Side-chain swaps in a nanobody against a DUF3846 domain-containing protein

The starting design is a nanobody (VHH) that sits across an acidic strand and neighbouring loops of a DUF3846 domain-containing protein from Erysipelotrichaceae.

Target sequence: MKEEKIKVLVVEPQKKPRVEVIENTLDAKREIVQGEIELVELSDTADLICNEEGKYIGLEANRRFGNDVLVGTFLIVGSDGSEDFCSLSEEDIALYMERFGQIEDLKQEDIPEICYKIYGFE

Starting nanobody sequence: EVQLVESGGGLVQPGGSLRLSCAASGGKRRILAMGWFRQAPGKEREFVAAIDLISGRTAYADSVKGRFTISADNSKNTAYLQMNSLKPEDTAVYYCAKIRGLGGVDWGQGTLVTVSS

Here is the predicted structure of the unmutated complex.
């Protein structure tokens, strides 16, 4: 059964991560990331959601992610193998609070040029 | 822990066709994207094709556009690569990939494709 509201982590540029309860709808997620969403797998239990066109529209650099840089506000949601997103566990909240807790001093020049998520590691 | 099993490789004449399959199993979450890479002897592994299992959007390397088609069956967590008009330069070990996004990939063991007379 789909949760109507889910506990997520929201990470804005220049701010520490925060826990929020949001509507479990595509529109709520689009509103947070300010555009169409891109999905990135974090673990067996969590996904990251960011703006699909964030680099192309010039959103502010936020956090390093591997050899890439996340731009704009992103959120972390639970994923349990179903088609729907779910609340993060307390374990995942603690993990990702730690992982994204450091506010990074990133500039636009630090952002790699990546066209599409499928094609982005060529 | 996901396991990727490729199949469908083999020896084929130039101009021929092959269909590769990659079945993903053992994972506890839905798969967001799958793709194929290849590595010829002495060369670096290169991108061939990918499919976003959520949107159905596809991407191809320029060298295979118009000849290769990637597709998927989400109910089976399986991706397929239809390879037509094969050339000797397509000879390589083809690796299935589960694409996690932003450079994260889980690799299969590979299946050899040889295009030769």
């Amino acid at each position: 059964m789909k949760e109507e509201k889910i506990k997520v982590l929201v990470v804005e540029p220049q701010k520490k991560p925060r826990v929020e309860v949001i509507e479990n709808t595509l529109d709520a997620k689009r509103e947070i990331v300010q555009g169409e969403i891109e999905l990135v797998e974090l673990s067996d239990t969590a996904d990251l959601i960011c703006n699909e066109e964030g680099k192309y529209i010039g959103l502010e650099a936020n956090r390093r992610f591997g050899n890439d840089v996340l731009v704009g506000t992103f959120l972390i949601v639970g994923s349990d193998g179903s088609e729907d997103f779910c609340s993060l566990s307390e374990e995942d909240i603690a993990l990702y609070m730690e992982r994204f807790g450091q506010i990074e001093d990133l500039k636009q020049e630090d952002i790699p040029e990546i066209c599409y998520k499928i094609y982005g590691f060529e | 822990e996901v396991q990727l099993v490729e199949s469908g490789g083999g020896l084929v004449q130039p101009g021929g066709s092959l269909r590769l399959s990659c079945a993903a199993s053992g994972g506890k979450r839905r798969i967001l994207a799958m793709g194929w890479f290849r590595q010829a002897p002495g060369k670096e592994r290169e991108f061939v094709a990918a499919i976003d299992l959520i949107s159905g959007r596809t991407a191809y390397a320029d060298s295979v556009k118009g000849r290769f088609t990637i597709s998927a069956d989400n109910s089976k967590n399986t991706a397929y690569l239809q390879m037509n008009s094969l050339k000797p330069e397509d000879t390589a070990v083809y690796y299935c990939a589960k694409i996690r996004g932003l450079g994260g990939v889980d690799w299969g063991q590979g299946t050899l494709v040889t295009v030769s007379s």

All structures and binding effects here are computed predictions, and experiments might show otherwise. Numbering is sequential along each chain, with no antibody scheme applied.

In CDR1, R29 forms salt bridges with target E41 and D47, R30 hydrogen-bonds to the backbone of target E83, and L32 lies against target L39, V40 and E41. In CDR2, D52 pairs with target K117 and R57 with target E52. CDR3 meets target E41 through K98 and R100, while L102 rests among target V40, F65, D68 and L70. Binder F37, I99 and V105 gather around target F121. Every swap below is in the binder and is made on the best design so far.

1. The variant with L32→Y and R100→S scores below the starting design. L32 lay along the target strand at L39 to E41, and R100 made a backbone-to-backbone hydrogen bond with target E41. The variant cannot be placed reliably on the target, so neither the larger ring nor the shorter serine can be singled out.

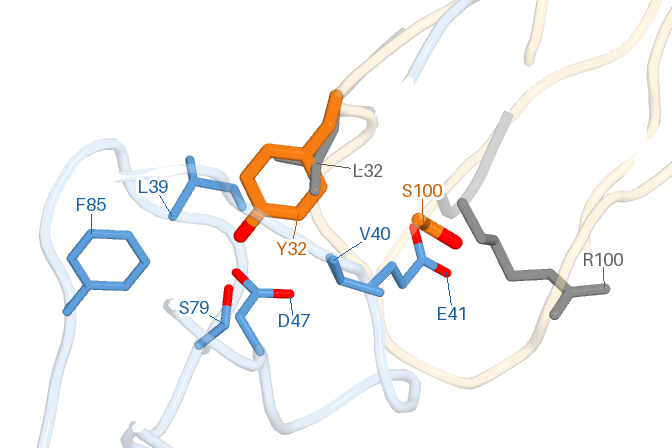
L32→Y and R100→S laid onto the earlier pose near target L39, V40, E41 and D47, with old side chains gray, new ones orange and target residues blue. The close-ups each come from a single predicted structure, whose polar contacts are dashed; the text follows the consensus of the predictions, so the two can differ.

2. With R100→G alone, predicted affinity decreases. Glycine could still make the backbone bond to target E41, but it has no side chain to rest against that residue and makes a loop more flexible. Either could explain the loss, though there is no dependable pose to check.

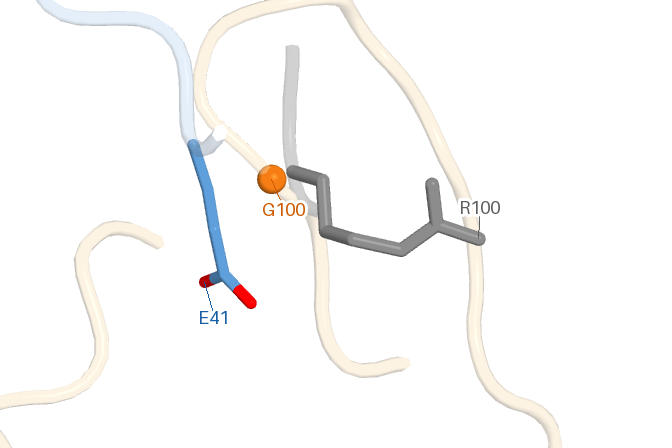
R100→G laid onto the earlier pose beside target E41.

3. The swap R30→H gives a poorer predicted binder. The arginine leaned on target E83 and hydrogen-bonded to its backbone. Histidine is shorter and mostly uncharged, so it may give up that bond without compensating contacts, but its placement is uncertain.

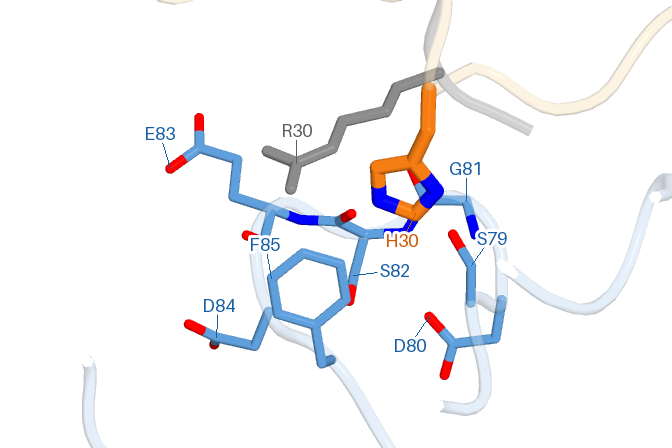
R30→H laid onto the earlier pose by the target segment S79 to F85.

4. For R57→N, the predicted effect is negative. R57 formed a salt bridge with target E52, which a short, neutral asparagine cannot reproduce. No trustworthy pose emerges, but the missing charge pair is a plausible cause.

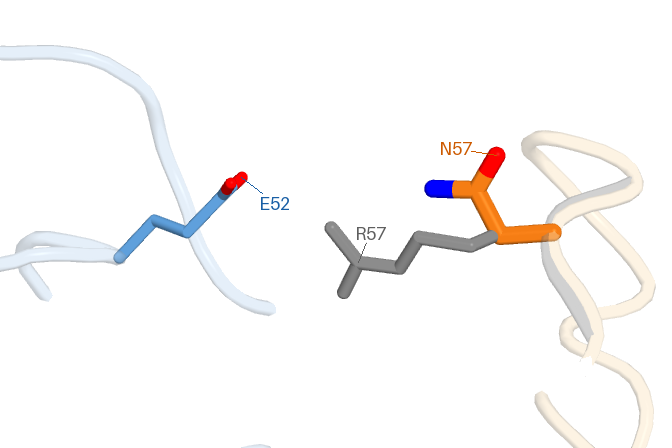
R57→N laid onto the earlier pose near target E52.

5. Combining K28→Y with L102→V is expected to reduce affinity. K28 only brushed target D80 and G81, whereas L102 occupied the largely hydrophobic patch around target V40, F65 and L70. Valine may be too short to cover that patch, although the binding mode is unresolved and the tyrosine could also contribute.

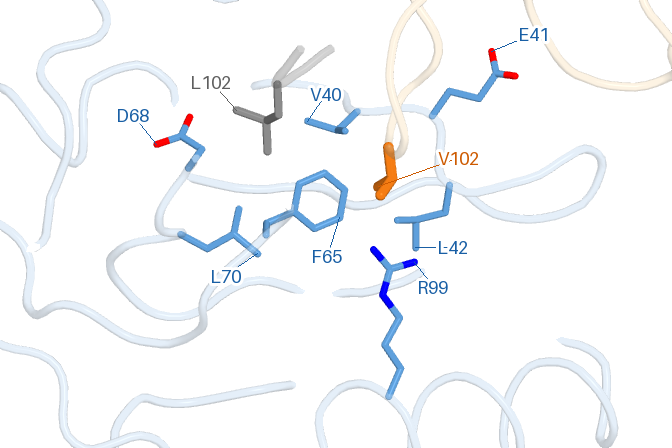
L102→V laid onto the earlier pose among target V40, F65, D68 and L70.

6. When K98→N accompanies G101→E, predicted affinity decreases. The first swap removes a salt bridge to target E41, and the second puts an acid where glycine grazed target V40. Both make CDR3 more negative beside an acidic strand, a likely penalty, though no reliable pose confirms it.

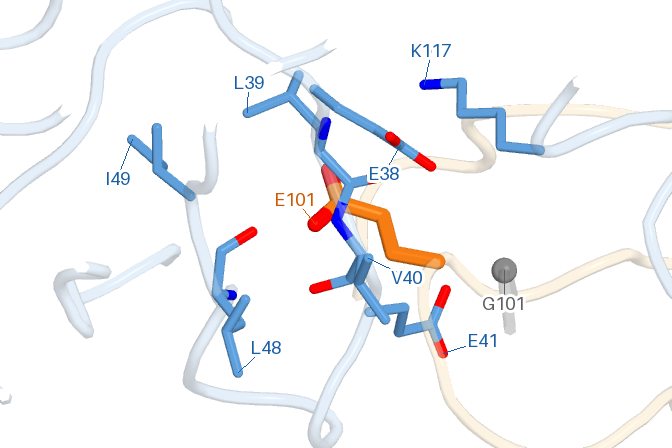
G101→E laid onto the earlier pose near target E38, L39, V40 and E41.

7. The variant carrying K28→N and R100→Y is a poorer predicted binder. K28 had only glancing contact with the target, while R100 lay against target E41. The new contacts are uncertain, but removing two positive charges may weaken attraction to this acidic surface.

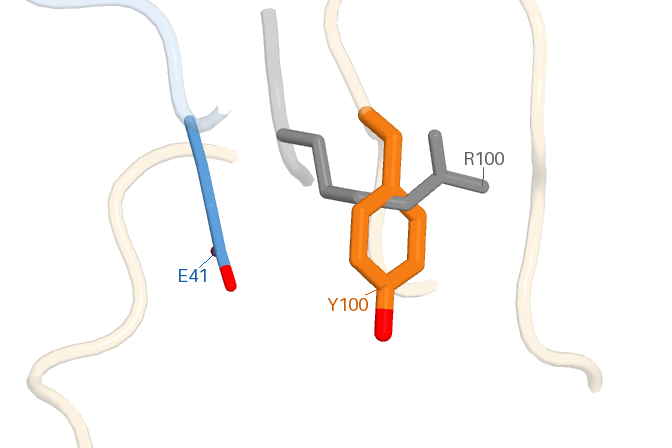
R100→Y beside target E41.

8. The pair R30→M and L102→M scores below the starting design, which remains the best design so far. Methionine lacks the arginine's hydrogen-bonding group near target E83, and it is more flexible than the leucine on target V40, F65 and L70. The variant has no well-defined pose, and the two effects cannot be separated.

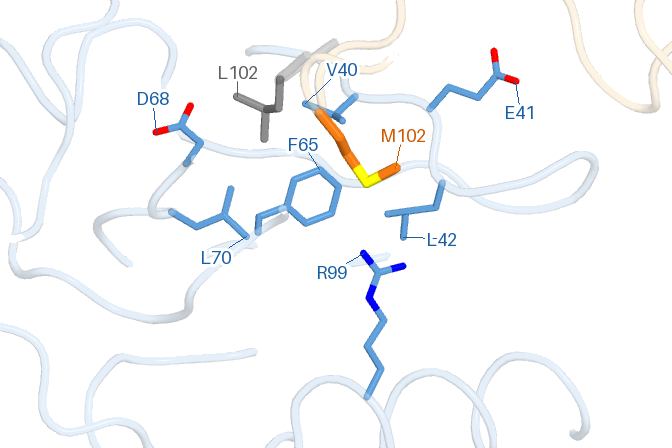
L102→M laid onto the earlier pose among target V40, F65, D68 and L70.

9. The swap G104→R is expected to enhance affinity, and it is carried forward. Glycine made no lasting contact, whereas arginine hydrogen-bonds to the backbone of target E41 and lies against target F65. Its long aliphatic stem and positive tip probably suit a site where hydrophobic and acidic groups meet. The nanobody also shifts: binder R30 gains a bond to the backbone of target S82, binder L32 reaches target D47, and binder F37, I99 and V105 leave target F121.

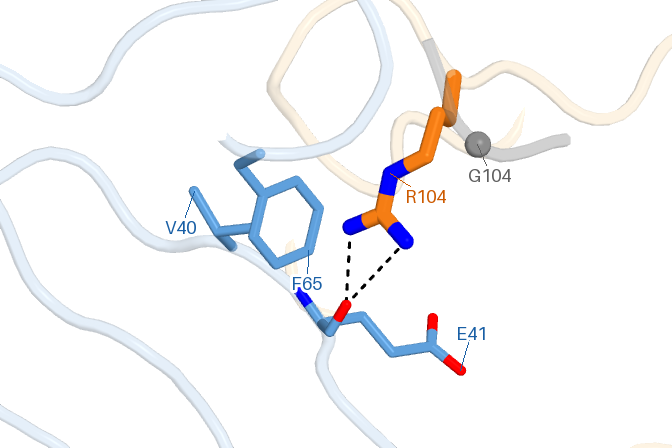
G104→R with target V40, E41 and F65.

10. With R30→F and G103→R together, predicted affinity decreases sharply. Binder R30 was bonded to the backbone of target S82 and E83, and G103 had no stable partner. A phenyl ring cannot donate such bonds, and arginine may crowd CDR3 or distort its turn. With no credible pose, the loss cannot be assigned to either swap.

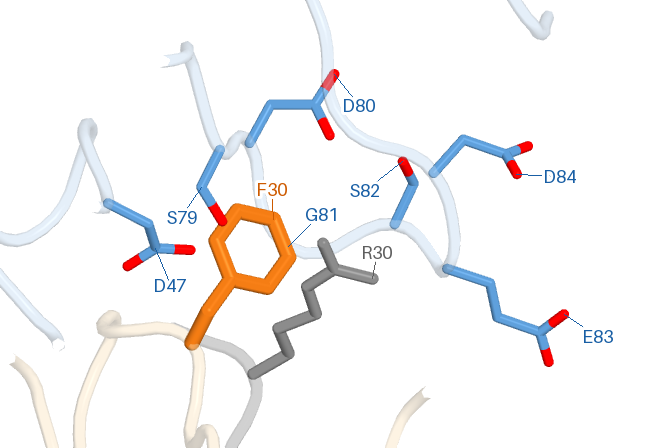
R30→F laid onto the earlier pose near target D47 and S79 to D84.

11. The single swap G103→S leaves predicted affinity about the same and is not kept. Where glycine had no persistent contact, serine just skims target I114 and Y116. A small side chain appears to be tolerated here while adding little.

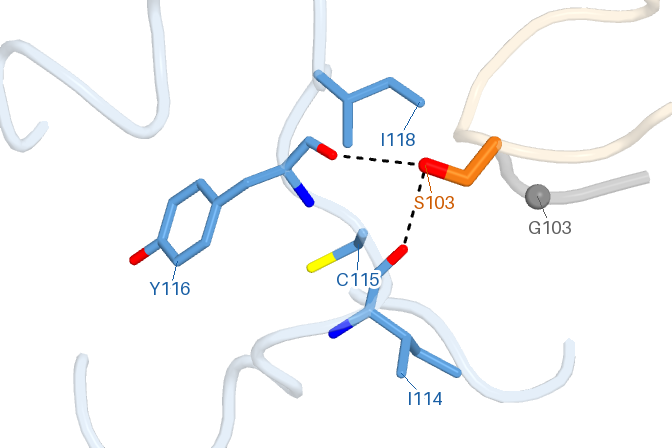
G103→S near target I114, C115, Y116 and I118.

12. The variant with D52→N and R100→K is a far better predicted binder, and both swaps are kept. D52 by now only grazed target L39, whereas N52 hydrogen-bonds to the backbone of target I37. K100 preserves the backbone bond and packing with target E41. Elsewhere, binder R57 gains contact with target E36, while binder R29 loses its bond to target A46 and binder L32 leaves target V40. Replacing an acid with a neutral hydrogen-bond donor beside an acidic strand is a plausible source of the gain, but neither swap is tested alone.

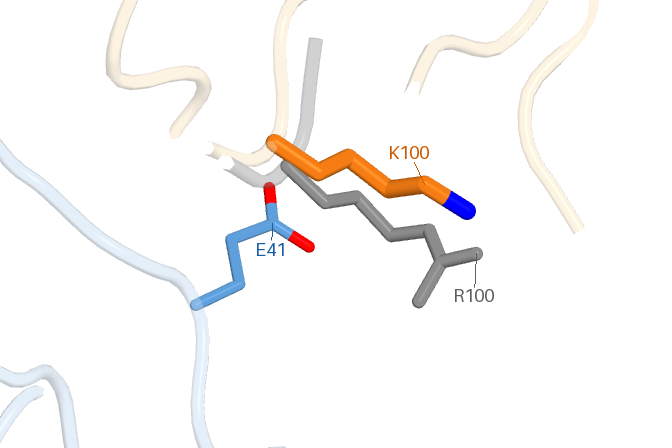
R100→K beside target E41.

13. For K28→N with G103→V, the predicted effect is strongly negative. Binder position 28 loses its faint touch on target G81, V103 settles against target C115, and the backbone of binder L102 gains a bond to target E38. These contacts do not explain so large a drop. The lost positive charge or strain from a branched residue in CDR3 might.

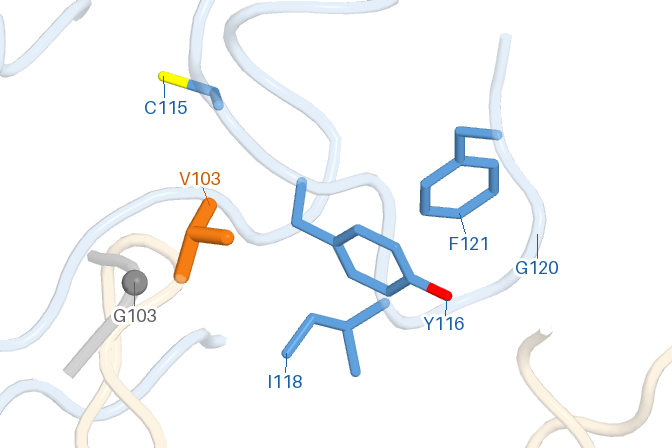
G103→V near target C115, Y116, I118 and F121.

14. Pairing R30→F with L32→Y scores above the best design so far, and both swaps are carried forward. F30 rests on target S82 and E83 and makes a backbone-to-backbone bond with target G81. Y32 keeps the leucine's contacts with target L39 and D47, adds E41 and F85, and hydrogen-bonds to D47 and S79. A ring with a hydroxyl seems to suit this mixed polar and hydrophobic surface. Each swap appeared earlier in a lower-scoring pair, which suggests that the partner swap or the surrounding design matters.

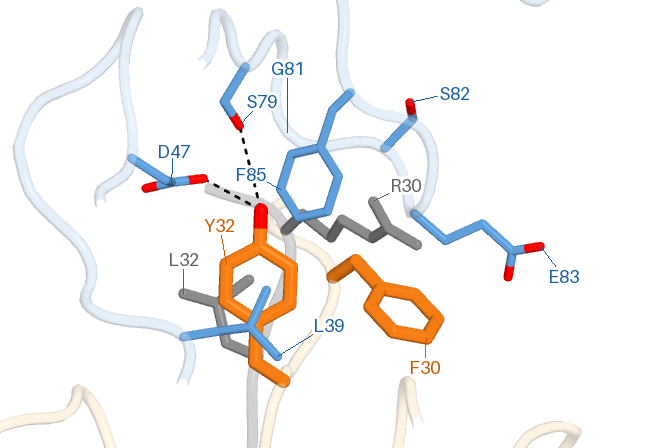
L32→Y and R30→F with target L39, D47, S79, G81, S82, E83 and F85.

15. With F30→L and S55→T, predicted affinity increases, and this variant becomes the best design so far. L30 gives up the backbone bond to target G81 and lies along target E83, D84 and F85. T55, like the serine, only brushes the target's R30 and E36. The pose moves, and binder K28 now contacts target E41 and bonds to the backbone of S43 and A46, while binder R29 loses its salt bridges to target E41 and D47. The gain may come from this reseating of CDR1, though neither swap is isolated.

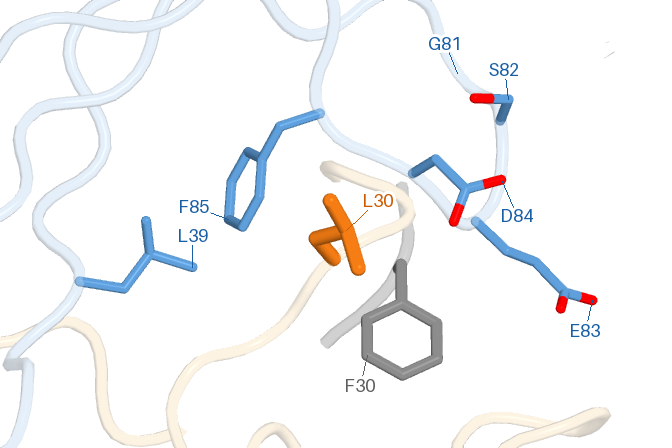
F30→L with target L39 and the loop from G81 to F85.

16. The combination of R57→Y and G101→A is expected to reduce affinity greatly. R57 had salt bridges with target E36 and E52, a bond to the backbone of target F121, and contact with E122. G101 lay lightly against target E38 to V40. No dependable pose is found. Losing both charge pairs is a likely cause, consistent with variant 4, although the alanine's methyl group could also crowd the strand.

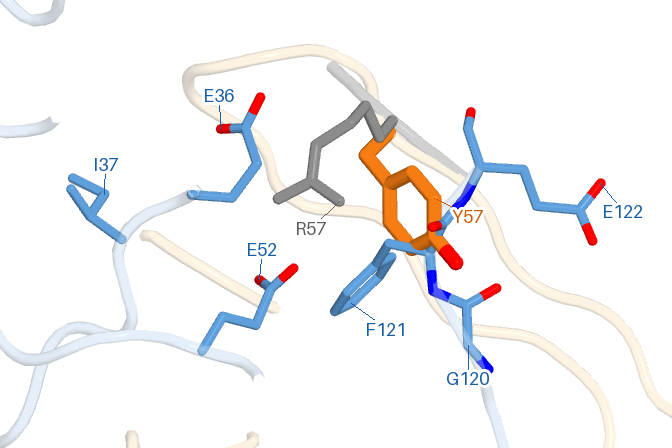
R57→Y laid onto the earlier pose near target E36, E52, F121 and E122.

17. The variant with K28→T and T58→R is a poorer predicted binder and is not kept. K28 had a salt bridge with target D47 and hydrogen bonds to target S43, A46 and S79, whereas threonine scarcely reaches target G81. R58 loses the backbone pairing that T58 had with target E122. Binder R29 leaves its salt bridge with target E83 and returns to E41 and D47, apparently without making up the difference, and binder L30 and Y32 lose contact with target F85 and E38, respectively.

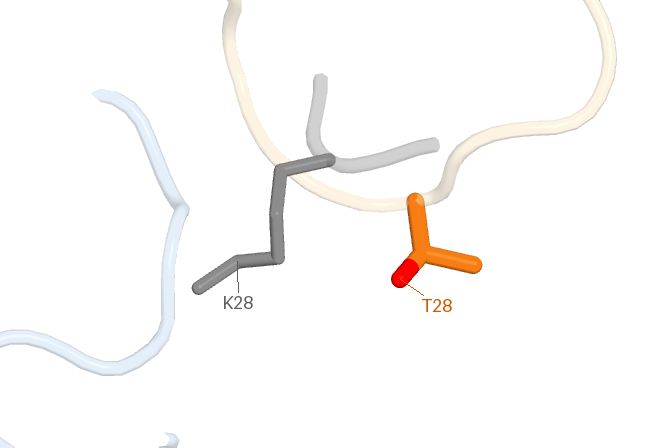
K28→T, with the old binder laid onto the new pose.

The best design overall is variant 15, which carries R30→L, L32→Y, D52→N, S55→T, R100→K and G104→R. It is a far better predicted binder than the starting design, and its interface is modelled with confidence.

Final nanobody sequence: EVQLVESGGGLVQPGGSLRLSCAASGGKRLIYAMGWFRQAPGKEREFVAAINLITGRTAYADSVKGRFTISADNSKNTAYLQMNSLKPEDTAVYYCAKIKGLGRVDWGQGTLVTVSS

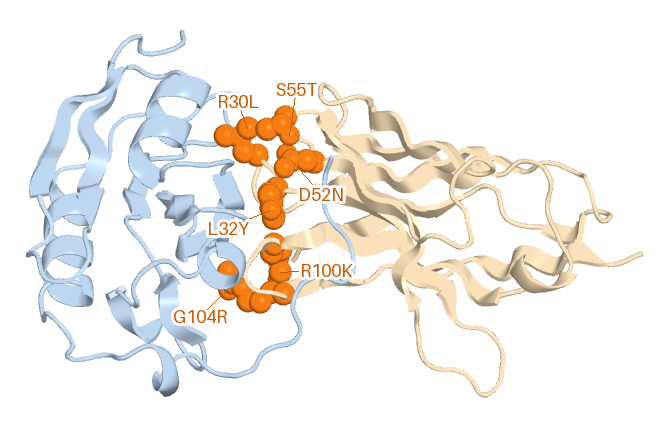
The whole final complex, with the target pale blue, the binder pale orange and side chains that differ from the start as orange spheres.

Against this acidic target, the predictions favor long, positive side chains in all three binder loops. In the final model, K28 pairs with target D47, R29 with target E83, R57 with target E36 and E52, and K98 with target E41, against which K100 also rests. Variants that remove the charge at binder position 28, 57, 98 or 100 all score lower, with single swaps supporting this at 57 and 100. Arginine at 104 is the only swap with a positive predicted effect on its own, although it is not among the main contacts of the final pose.

Between these charges, the predictions favor uncharged side chains that fit the local surface. Leucine at binder position 102 covers target V40, F65 and L70, and leucine at 30 lies along target E83 to F85. Tyrosine at 32 ends up against target E38 and L39, with a hydrogen bond to target E52. Neutral asparagine at binder position 52 joins binder A33, A50 and A59 around target F121, while binder F47 meets target I118 and Y119. The preferences for L30, Y32, N52 and L102 rest on paired swaps and are therefore tentative.

The predictions argue against stripping those positive charges and, on paired evidence only, against adding an acid to CDR3, replacing binder G101 or L102, or putting a bulky residue at 103, where glycine and serine fare alike.